Designing an antibody against a DUF3343 protein

A surface that mixes acids, bases and polar groups with a few hydrophobic side chains is awkward to bind: each buried charge needs a partner to make up for the water it loses. The helices, loops and strand edge at this site on a DUF3343 domain-containing protein from Eubacteriales Family XIII. Incertae Sedis pose that problem. All structures and binding effects here are computed, and none has been tested experimentally.

Target: MSRANLEDSFFAMVFSCTTDTIETERTMQKNFKTMIIPTPREISKSCGFAIRFSDVDEEALVQSARGLEVPHALYRLSAKDEGGMRTARLIEDVS

Starting antibody Fv: VH: QVQLQQWGAGLLKPSETLSLTCGVYGESASRKLWSWVRQPPGKRLEWIGEIYNRGITNYHPSLKSRVTISLDMSKNQFSLNLTSVTAADTAVYFCARLHLIPPNSKAPWGQGTLVTVSS VL: DIQMTQSPSFVSASVGDRVTITCRASQGVNNFLAWYQQKPGKAPKLVIYAADDLKSGVPSRFSGSGSGTEFTLTISSLQPEDFATYYCQHSLRSISFGQGTKLEIK

The predicted pose of the binder on its target:
């Protein structure tokens, strides 16, 4: 039933190191549906892995992310366009 | 470890502006949500508002028109201004950190400042 | 706004008793829920955060449970130092506190 790939937009959180990604994902999965993914190419950072958040209220995610003490950045990834590309919109960079 | 110390005048007349400052010790105030909370005598805790990195604020709707919370990164301090006070603003005021995500369980509170609005 | 309602408002119990305090939210708050202990003339102290995580240094007789709209704080064997007022607090989008539960020792 789901057309997840065509309609699927999501939030991605990126970190300066993989350890922070893994530890933060374990913490935030208490509140959010999360998975670790390769960092989307539309995000210009060179870090290897990011946290994907699905089925989430943006305001709740932003407020929860502000409880983190580790440097991070939060992005919204659009659904893929006709060319297979997403738009990455920076929501908040907390470096 | 992390400690909050607060100061400011505790006795005000109606229509004056309440002004309190909270110093953050033992860590940088950046990348954290800092809140002001008050507790009228014998009543529940009431959240006033918060400030986040680079001055993003969120205020309780009932106080929004009278409240300003500010962050001074050079002094590692944040402050509360509440204008046009009345007797209803008499309370103990606290600065605190209220947004916590595991493993971070640091929840510092200031020592409290009784603010009395006299007639 | 999300309203937080605690029950009961008062508990009178003896040392060694098991005490349970309930907090209900008018809308789901996921596990953005904390419990505080406050003694007269003092600032509140965090007991539980993220609904069920015990703050470091808090005795293991304290525990939290629940998610969404209904949460409980349990003290498994009440001690004399536990008499205080307890507040729940949500932190989804904004902050609000329950009205408090005063725990008195018989």
């Amino acid at each position: 039933m789901s057309r997840a790939n065509l309609e699927d937009s999501f939030f991605a959180m990126v970190f300066s190191c993989t350890t922070d990604t893994i530890e933060t994902e374990r913490t935030m999965q208490k509140n959010f549906k999360t998975m670790i993914i390769p960092t989307p190419r539309e995000i210009s950072k060179s870090c290897g892995f990011a946290i994907r958040f699905s089925d989430v209220d943006e305001e709740a995610l932003v407020q929860s992310a502000r409880g983190l003490e580790v440097p991070h950045a939060l992005y919204r990834l659009s659904a893929k366009d006709e060319g297979g590309m997403r738009t990455a919109r920076l929501i908040e960079d907390v470096s | 470890q992390v400690q909050l110390q607060q100061w400011g005048a505790g006795l005000l007349k109606p229509s004056e502006t309440l002004s309190l400052t909270c110093g953050v010790y033992g860590e940088s105030a950046s990348r954290k949500l800092w809140s002001w909370v008050r507790q009228p005598p014998g009543k529940r805790l009431e959240w006033i508002g918060e400030i986040y990195n680079r001055g993003i604020t969120n205020y309780h709707p009932s106080l929004k028109s009278r409240v300003t919370i500010s962050l001074d990164m050079s002094k590692n301090q944040f402050s509360l201004n509440l204008t046009s006070v009345t007797a209803a603003d008499t309370a103990v005021y606290f600065c605190a950190r209220l947004h916590l995500i595991p493993p971070n369980s640091k929840a510092p509170w200031g020592q409290g400042t009784l603010v009395t609005v006299s007639s | 706004d999300i309203q937080m309602t605690q029950s009961p408002s008062f508990v009178s119990a003896s040392v060694g008793d098991r005490v349970t305090i309930t907090c209900r939210a008018s809308q789901g708050v996921n596990n953005f829920l904390a419990w505080y202990q406050q003694k007269p003339g003092k600032a509140p102290k965090l007991v539980i955060y993220a609904a069920d995580d015990l703050k470091s240094g808090v005795p293991s007789r304290f525990s939290g449970s629940g998610s969404g709209t209904e949460f409980t704080l349990t003290i498994s064997s009440l001690q004399p130092e536990d008499f205080a007022t307890y507040y729940c607090q949500h932190s989804l989008r904004s902050i609000s506190f329950g009205q408090g539960t005063k725990l008195e020792i018989k």

H: and L: mark the antibody's heavy and light chains, each numbered sequentially, and unprefixed residues belong to the target. Each round edits the reference, the best design so far, and is judged against it.

Round 1 makes H:K32N in CDR-H1, where the lysine only grazes R66 and E69. Computed binding goes down sharply, and no reliable pose emerges. Such light contacts do not explain the loss, though the lysine may support the loop or offset the charge of E69.

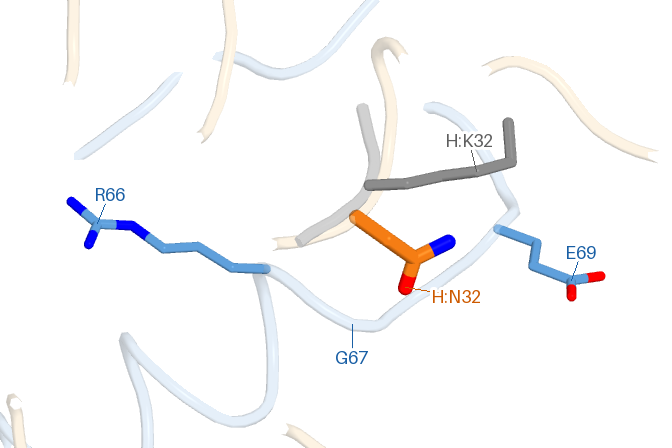
H:K32N near R66, G67 and E69, with the old side chain gray, the new one orange and target residues blue. The close-ups each come from a single predicted structure, whose polar contacts are dashed; the text counts only contacts that most of the models share.

Round 2 tries H:Y52Q in CDR-H2, replacing a tyrosine that rests against R66 and E92. The edit is predicted to be harmful, and the pose becomes uncertain. A flexible amide is probably a poor substitute for a flat ring beside an arginine.

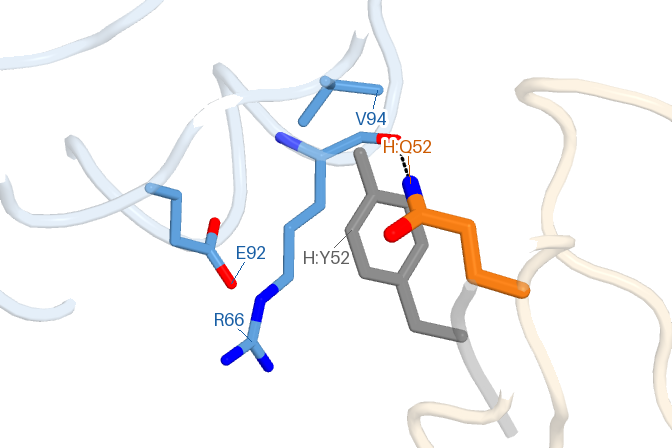
H:Y52Q with R66, E92 and V94.

Round 3 makes H:P103N in CDR-H3, where the proline brushes T27. It is predicted to be harmless, and the reference stays. The asparagine packs against T27, but H:P102 loses its backbone hydrogen bond there and other packing slips, so gains and losses may cancel.

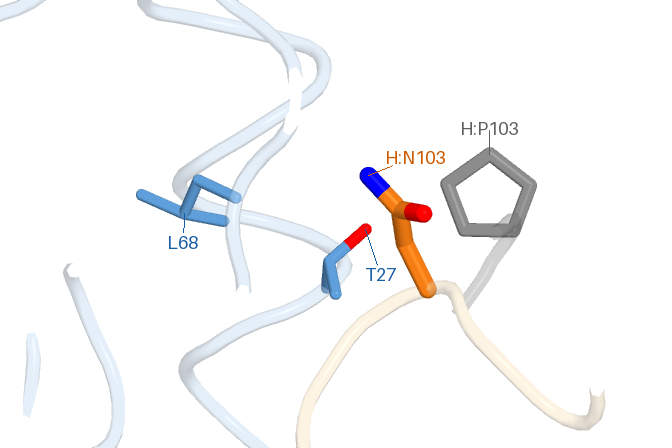
H:P103N with T27 and L68.

Round 4 combines H:H99F/L:D52Y. The CDR-H3 histidine lightly touches Q63 and G67, and the CDR-L2 aspartate grazes K30. Computed binding goes down, with no dependable pose to inspect. Either ring might fit poorly, or the acid near K30 may be missed.

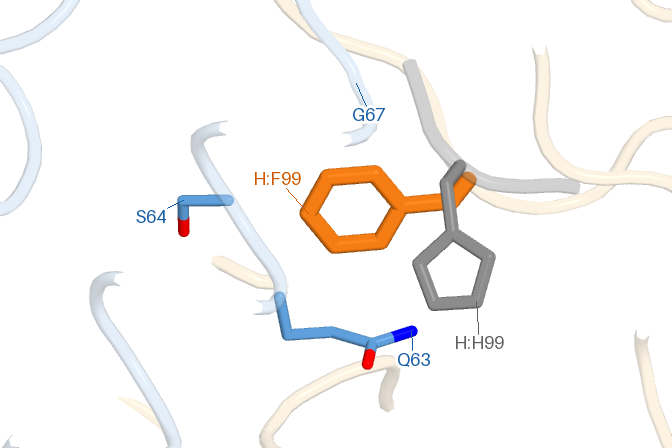
H:H99F with Q63, S64 and G67.

Round 5 tests L:R93Y in CDR-L3, where the arginine forms a salt bridge with D57 and lies against E59. The edit is predicted to be helpful and enters the reference. Tyrosine hydrogen-bonds to D57 and packs along D57, E59 and A60. Broader packing with a polar anchor apparently outweighs the salt bridge.

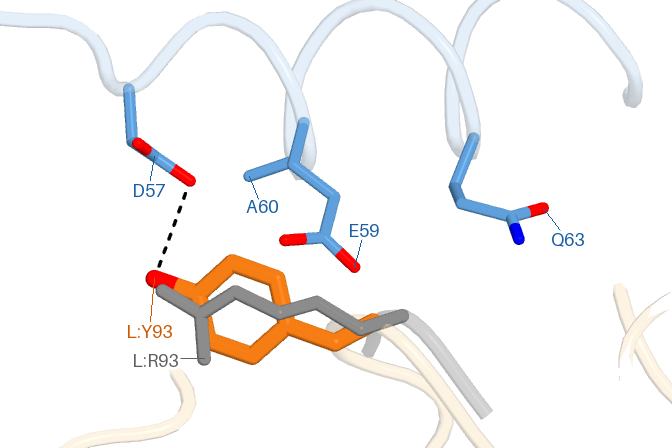
L:R93Y with D57, E59, A60 and Q63.

Round 6 makes L:N31H in CDR-L1. The asparagine packs against K30 and hydrogen-bonds to its backbone, while its own backbone bonds to the target's N31. Computed binding goes up, and the edit is kept. Histidine preserves these contacts, and L:A50 now packs against K30 too, suggesting a snugger fit around that lysine.

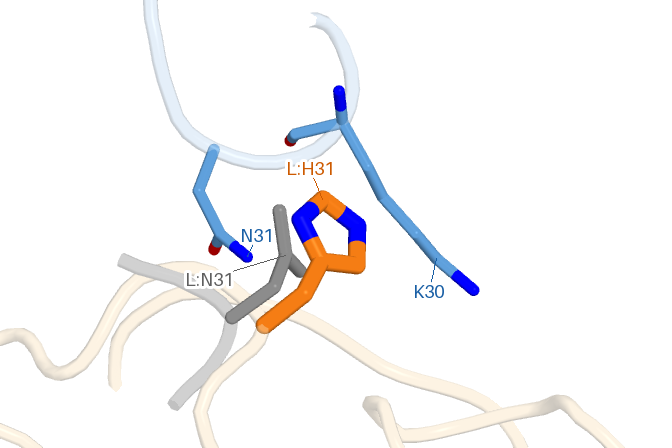
L:N31H with the target's K30 and N31.

Round 7 tries H:H99S, replacing the histidine that skims Q63 and G67. This is predicted to be harmful. Serine packs against G67, but H:N104 loses its hydrogen bond to E69, and light-chain packing on K30 and A60 recedes. A short side chain here may let the interface shift.

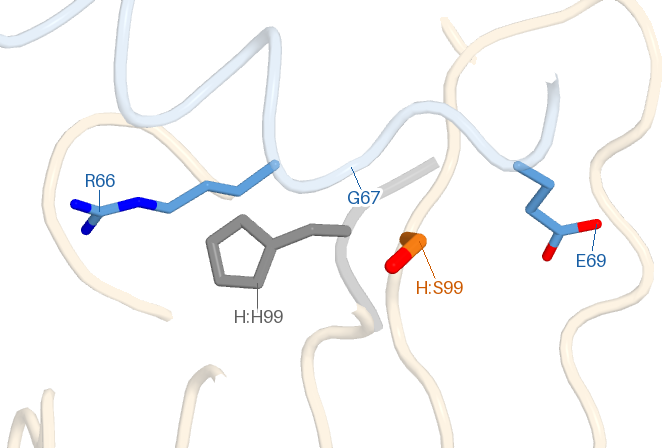
H:H99S with R66, G67 and E69, the old binder laid onto the new pose.

Round 8 makes L:A50D in CDR-L2, where alanine packs against K30 and bonds to it through the backbone. Computed binding holds level, so the edit is left behind. Aspartate keeps those contacts and adds a salt bridge to K30 and a hydrogen bond to N31. The cost of stripping water from the acid may consume the gain.

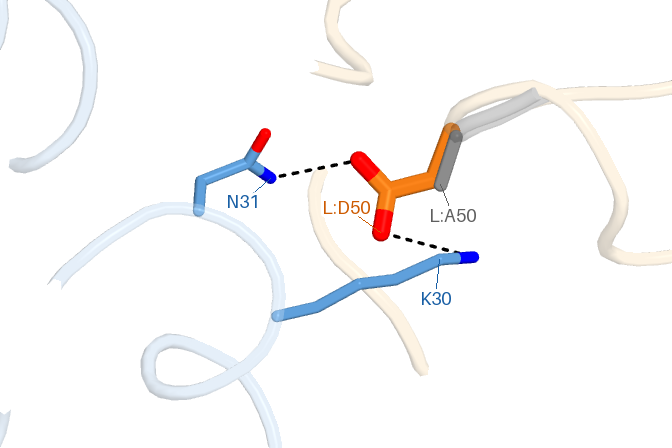
L:A50D with K30 and N31.

Round 9 pairs H:P102T/L:A50L. The CDR-H3 proline packs against T27 and the alanine against K30, each adding a backbone hydrogen bond. The pair is predicted to be helpful and becomes part of the reference. Threonine packs against L68, leucine sits loosely by T27, K30 and N31, and L:N30 gains a hydrogen bond to N31, while H:N104 loses its bond to E69. The loops may settle better, but neither edit can be credited alone.

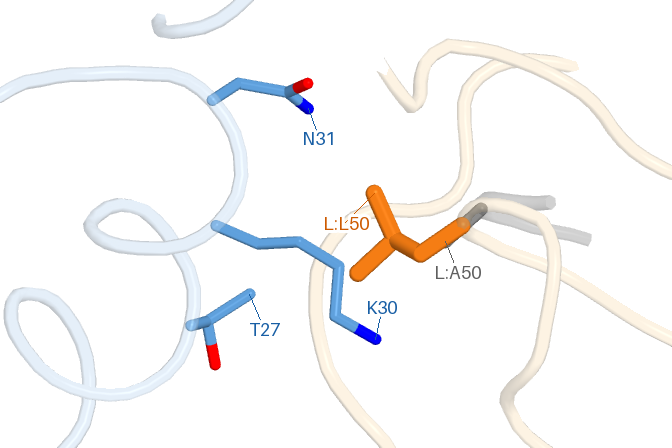
L:A50L with T27, K30 and N31.

Round 10 tests H:R31W/H:N104S. The CDR-H1 arginine leans on V94, and the CDR-H3 asparagine now only skirts E69. The pair is predicted to be harmless but is not adopted. Both replacements repeat the old contacts, so the larger ring seems to find nothing extra to grip.

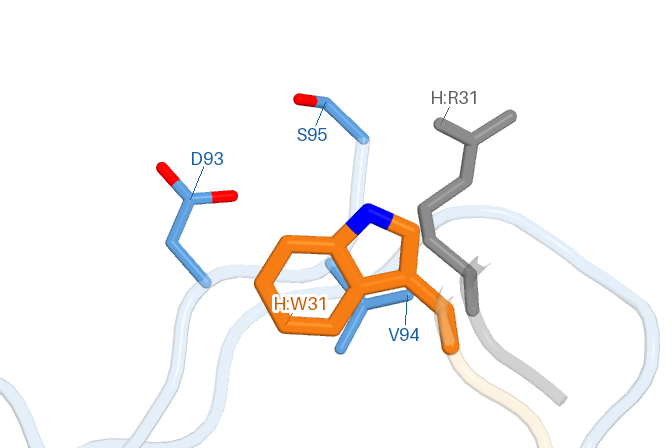
H:R31W with D93, V94 and S95.

Round 11 makes H:Y52F/H:R97N. The tyrosine now lies against R66 and V94, and the CDR-H3 arginine forms a salt bridge with E69. Computed binding is about unchanged, and the reference stands. Phenylalanine keeps the packing and reaches E92, suggesting that the ring matters more than the hydroxyl. Asparagine makes no lasting contact, but H:K32 pairs with E69, perhaps compensating in part.

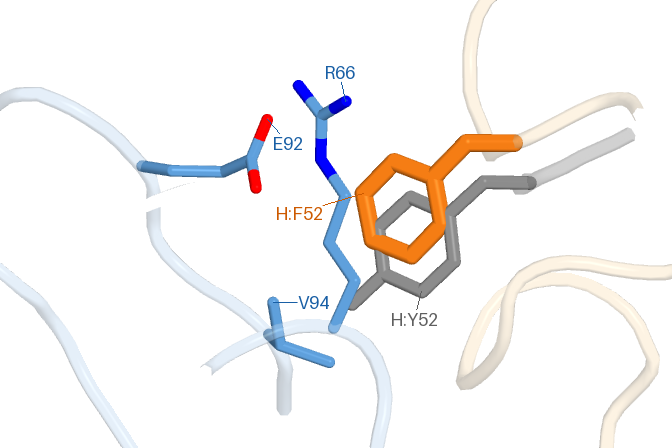
H:Y52F with R66, E92 and V94.

Round 12 combines H:N53Q/H:H99R. The CDR-H2 asparagine has no persistent contact, and the histidine packs against Q63. Computed binding goes up, and both edits carry forward. Glutamine just reaches D93 and V94, arginine grazes Q63 and G67, and H:R97 adds packing against E69. The benefit may be indirect, as these contacts are too modest to explain it.

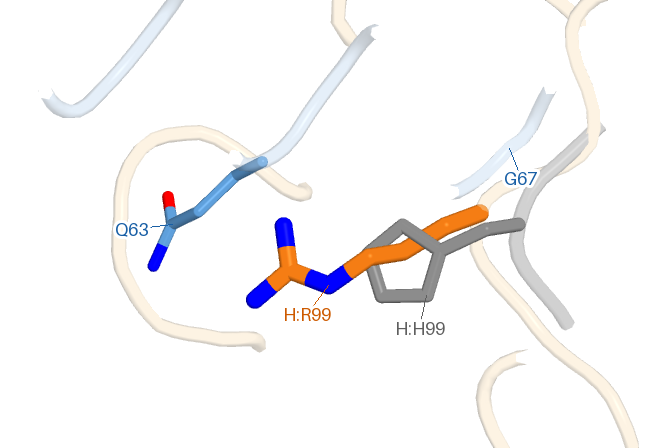
H:H99R with Q63 and G67.

Round 13 tries H:S30R/L:V29I, in CDR-H1 and CDR-L1, where neither residue holds a steady contact. The edits are predicted to be harmless and are set aside. Arginine hydrogen-bonds to the backbone of S95, while isoleucine stays off the target. A bond to a chain end, probably mobile and exposed, may be worth little.

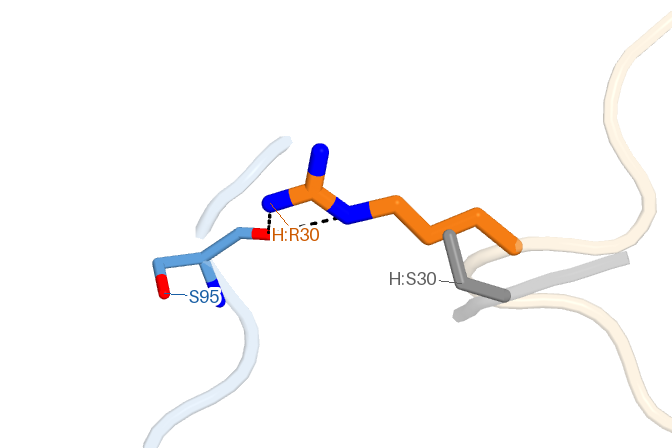
H:S30R with S95.

Round 14 makes H:R97A/L:Y93V. The arginine packs and pairs with E69, while the tyrosine bonds to D57 and covers D57, E59 and A60. The combination is predicted to be very harmful. Alanine loses E69, as does H:S105, and valine retains E59 and A60 but misses D57. H:K32 again pairs with E69, evidently not enough when both acids lose their previous partners.

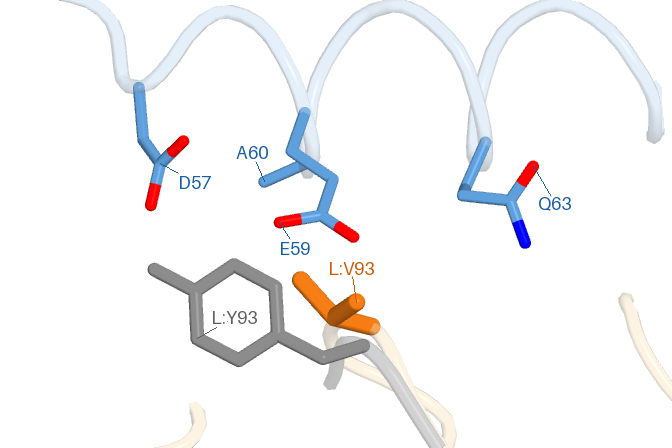
L:Y93V with D57, E59, A60 and Q63.

Round 15 tests H:I56K/H:R97S. The CDR-H2 isoleucine rests against R66, and the arginine holds E69. Computed binding goes down. Lysine gains a salt bridge to E92 but puts positive charge beside R66, while serine lets go of E69 and the H:S105 hydrogen bond disappears. Repulsion and the lost pairing could both contribute.

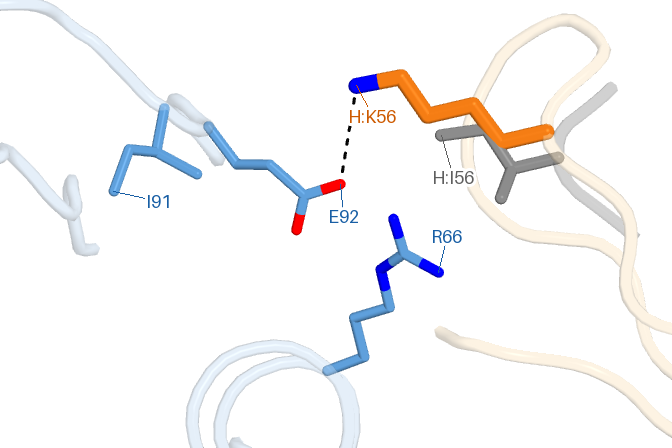
H:I56K with R66, I91 and E92.

The best design is the round 12 reference, carrying H:N53Q/H:H99R/H:P102T/L:N31H/L:A50L/L:R93Y. Its predicted binding is far better than that of the start, and its interface is modelled with confidence.

Final design: VH: QVQLQQWGAGLLKPSETLSLTCGVYGESASRKLWSWVRQPPGKRLEWIGEIYQRGITNYHPSLKSRVTISLDMSKNQFSLNLTSVTAADTAVYFCARLRLITPNSKAPWGQGTLVTVSS VL: DIQMTQSPSFVSASVGDRVTITCRASQGVNHFLAWYQQKPGKAPKLVIYLADDLKSGVPSRFSGSGSGTEFTLTISSLQPEDFATYYCQHSLYSISFGQGTKLEIK

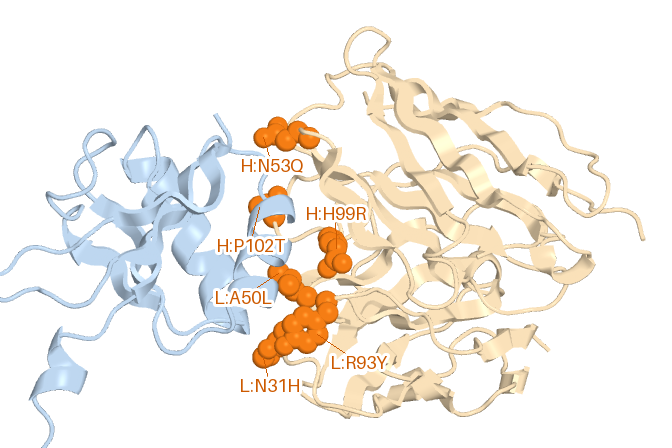
The whole final complex, with the target pale blue, the binder pale orange and side chains that differ from the start as orange spheres.

For this target, the predictions favor an aromatic ring at H:52, with hydrophobic H:L33 and H:I56 alongside it against R66, and H:I101 across T27, G67 and L68. They favor positive charge near E69, with H:K32 retained and preferably H:R97, although the latter was only changed alongside other edits. On the light chain, they favor tyrosine at L:93 for the D57 to A60 patch and histidine at L:31 against K30. That lysine also meets L:L50, L:D52 and L:D53, while L:F32 covers N31, F32 and S64.

The predictions argue against shrinking H:99 to serine or removing the ring at H:52, and less certainly against placing a lysine beside R66. An added salt bridge or hydrogen bond does not by itself raise computed binding here, so a polar group is best chosen together with the packing around it.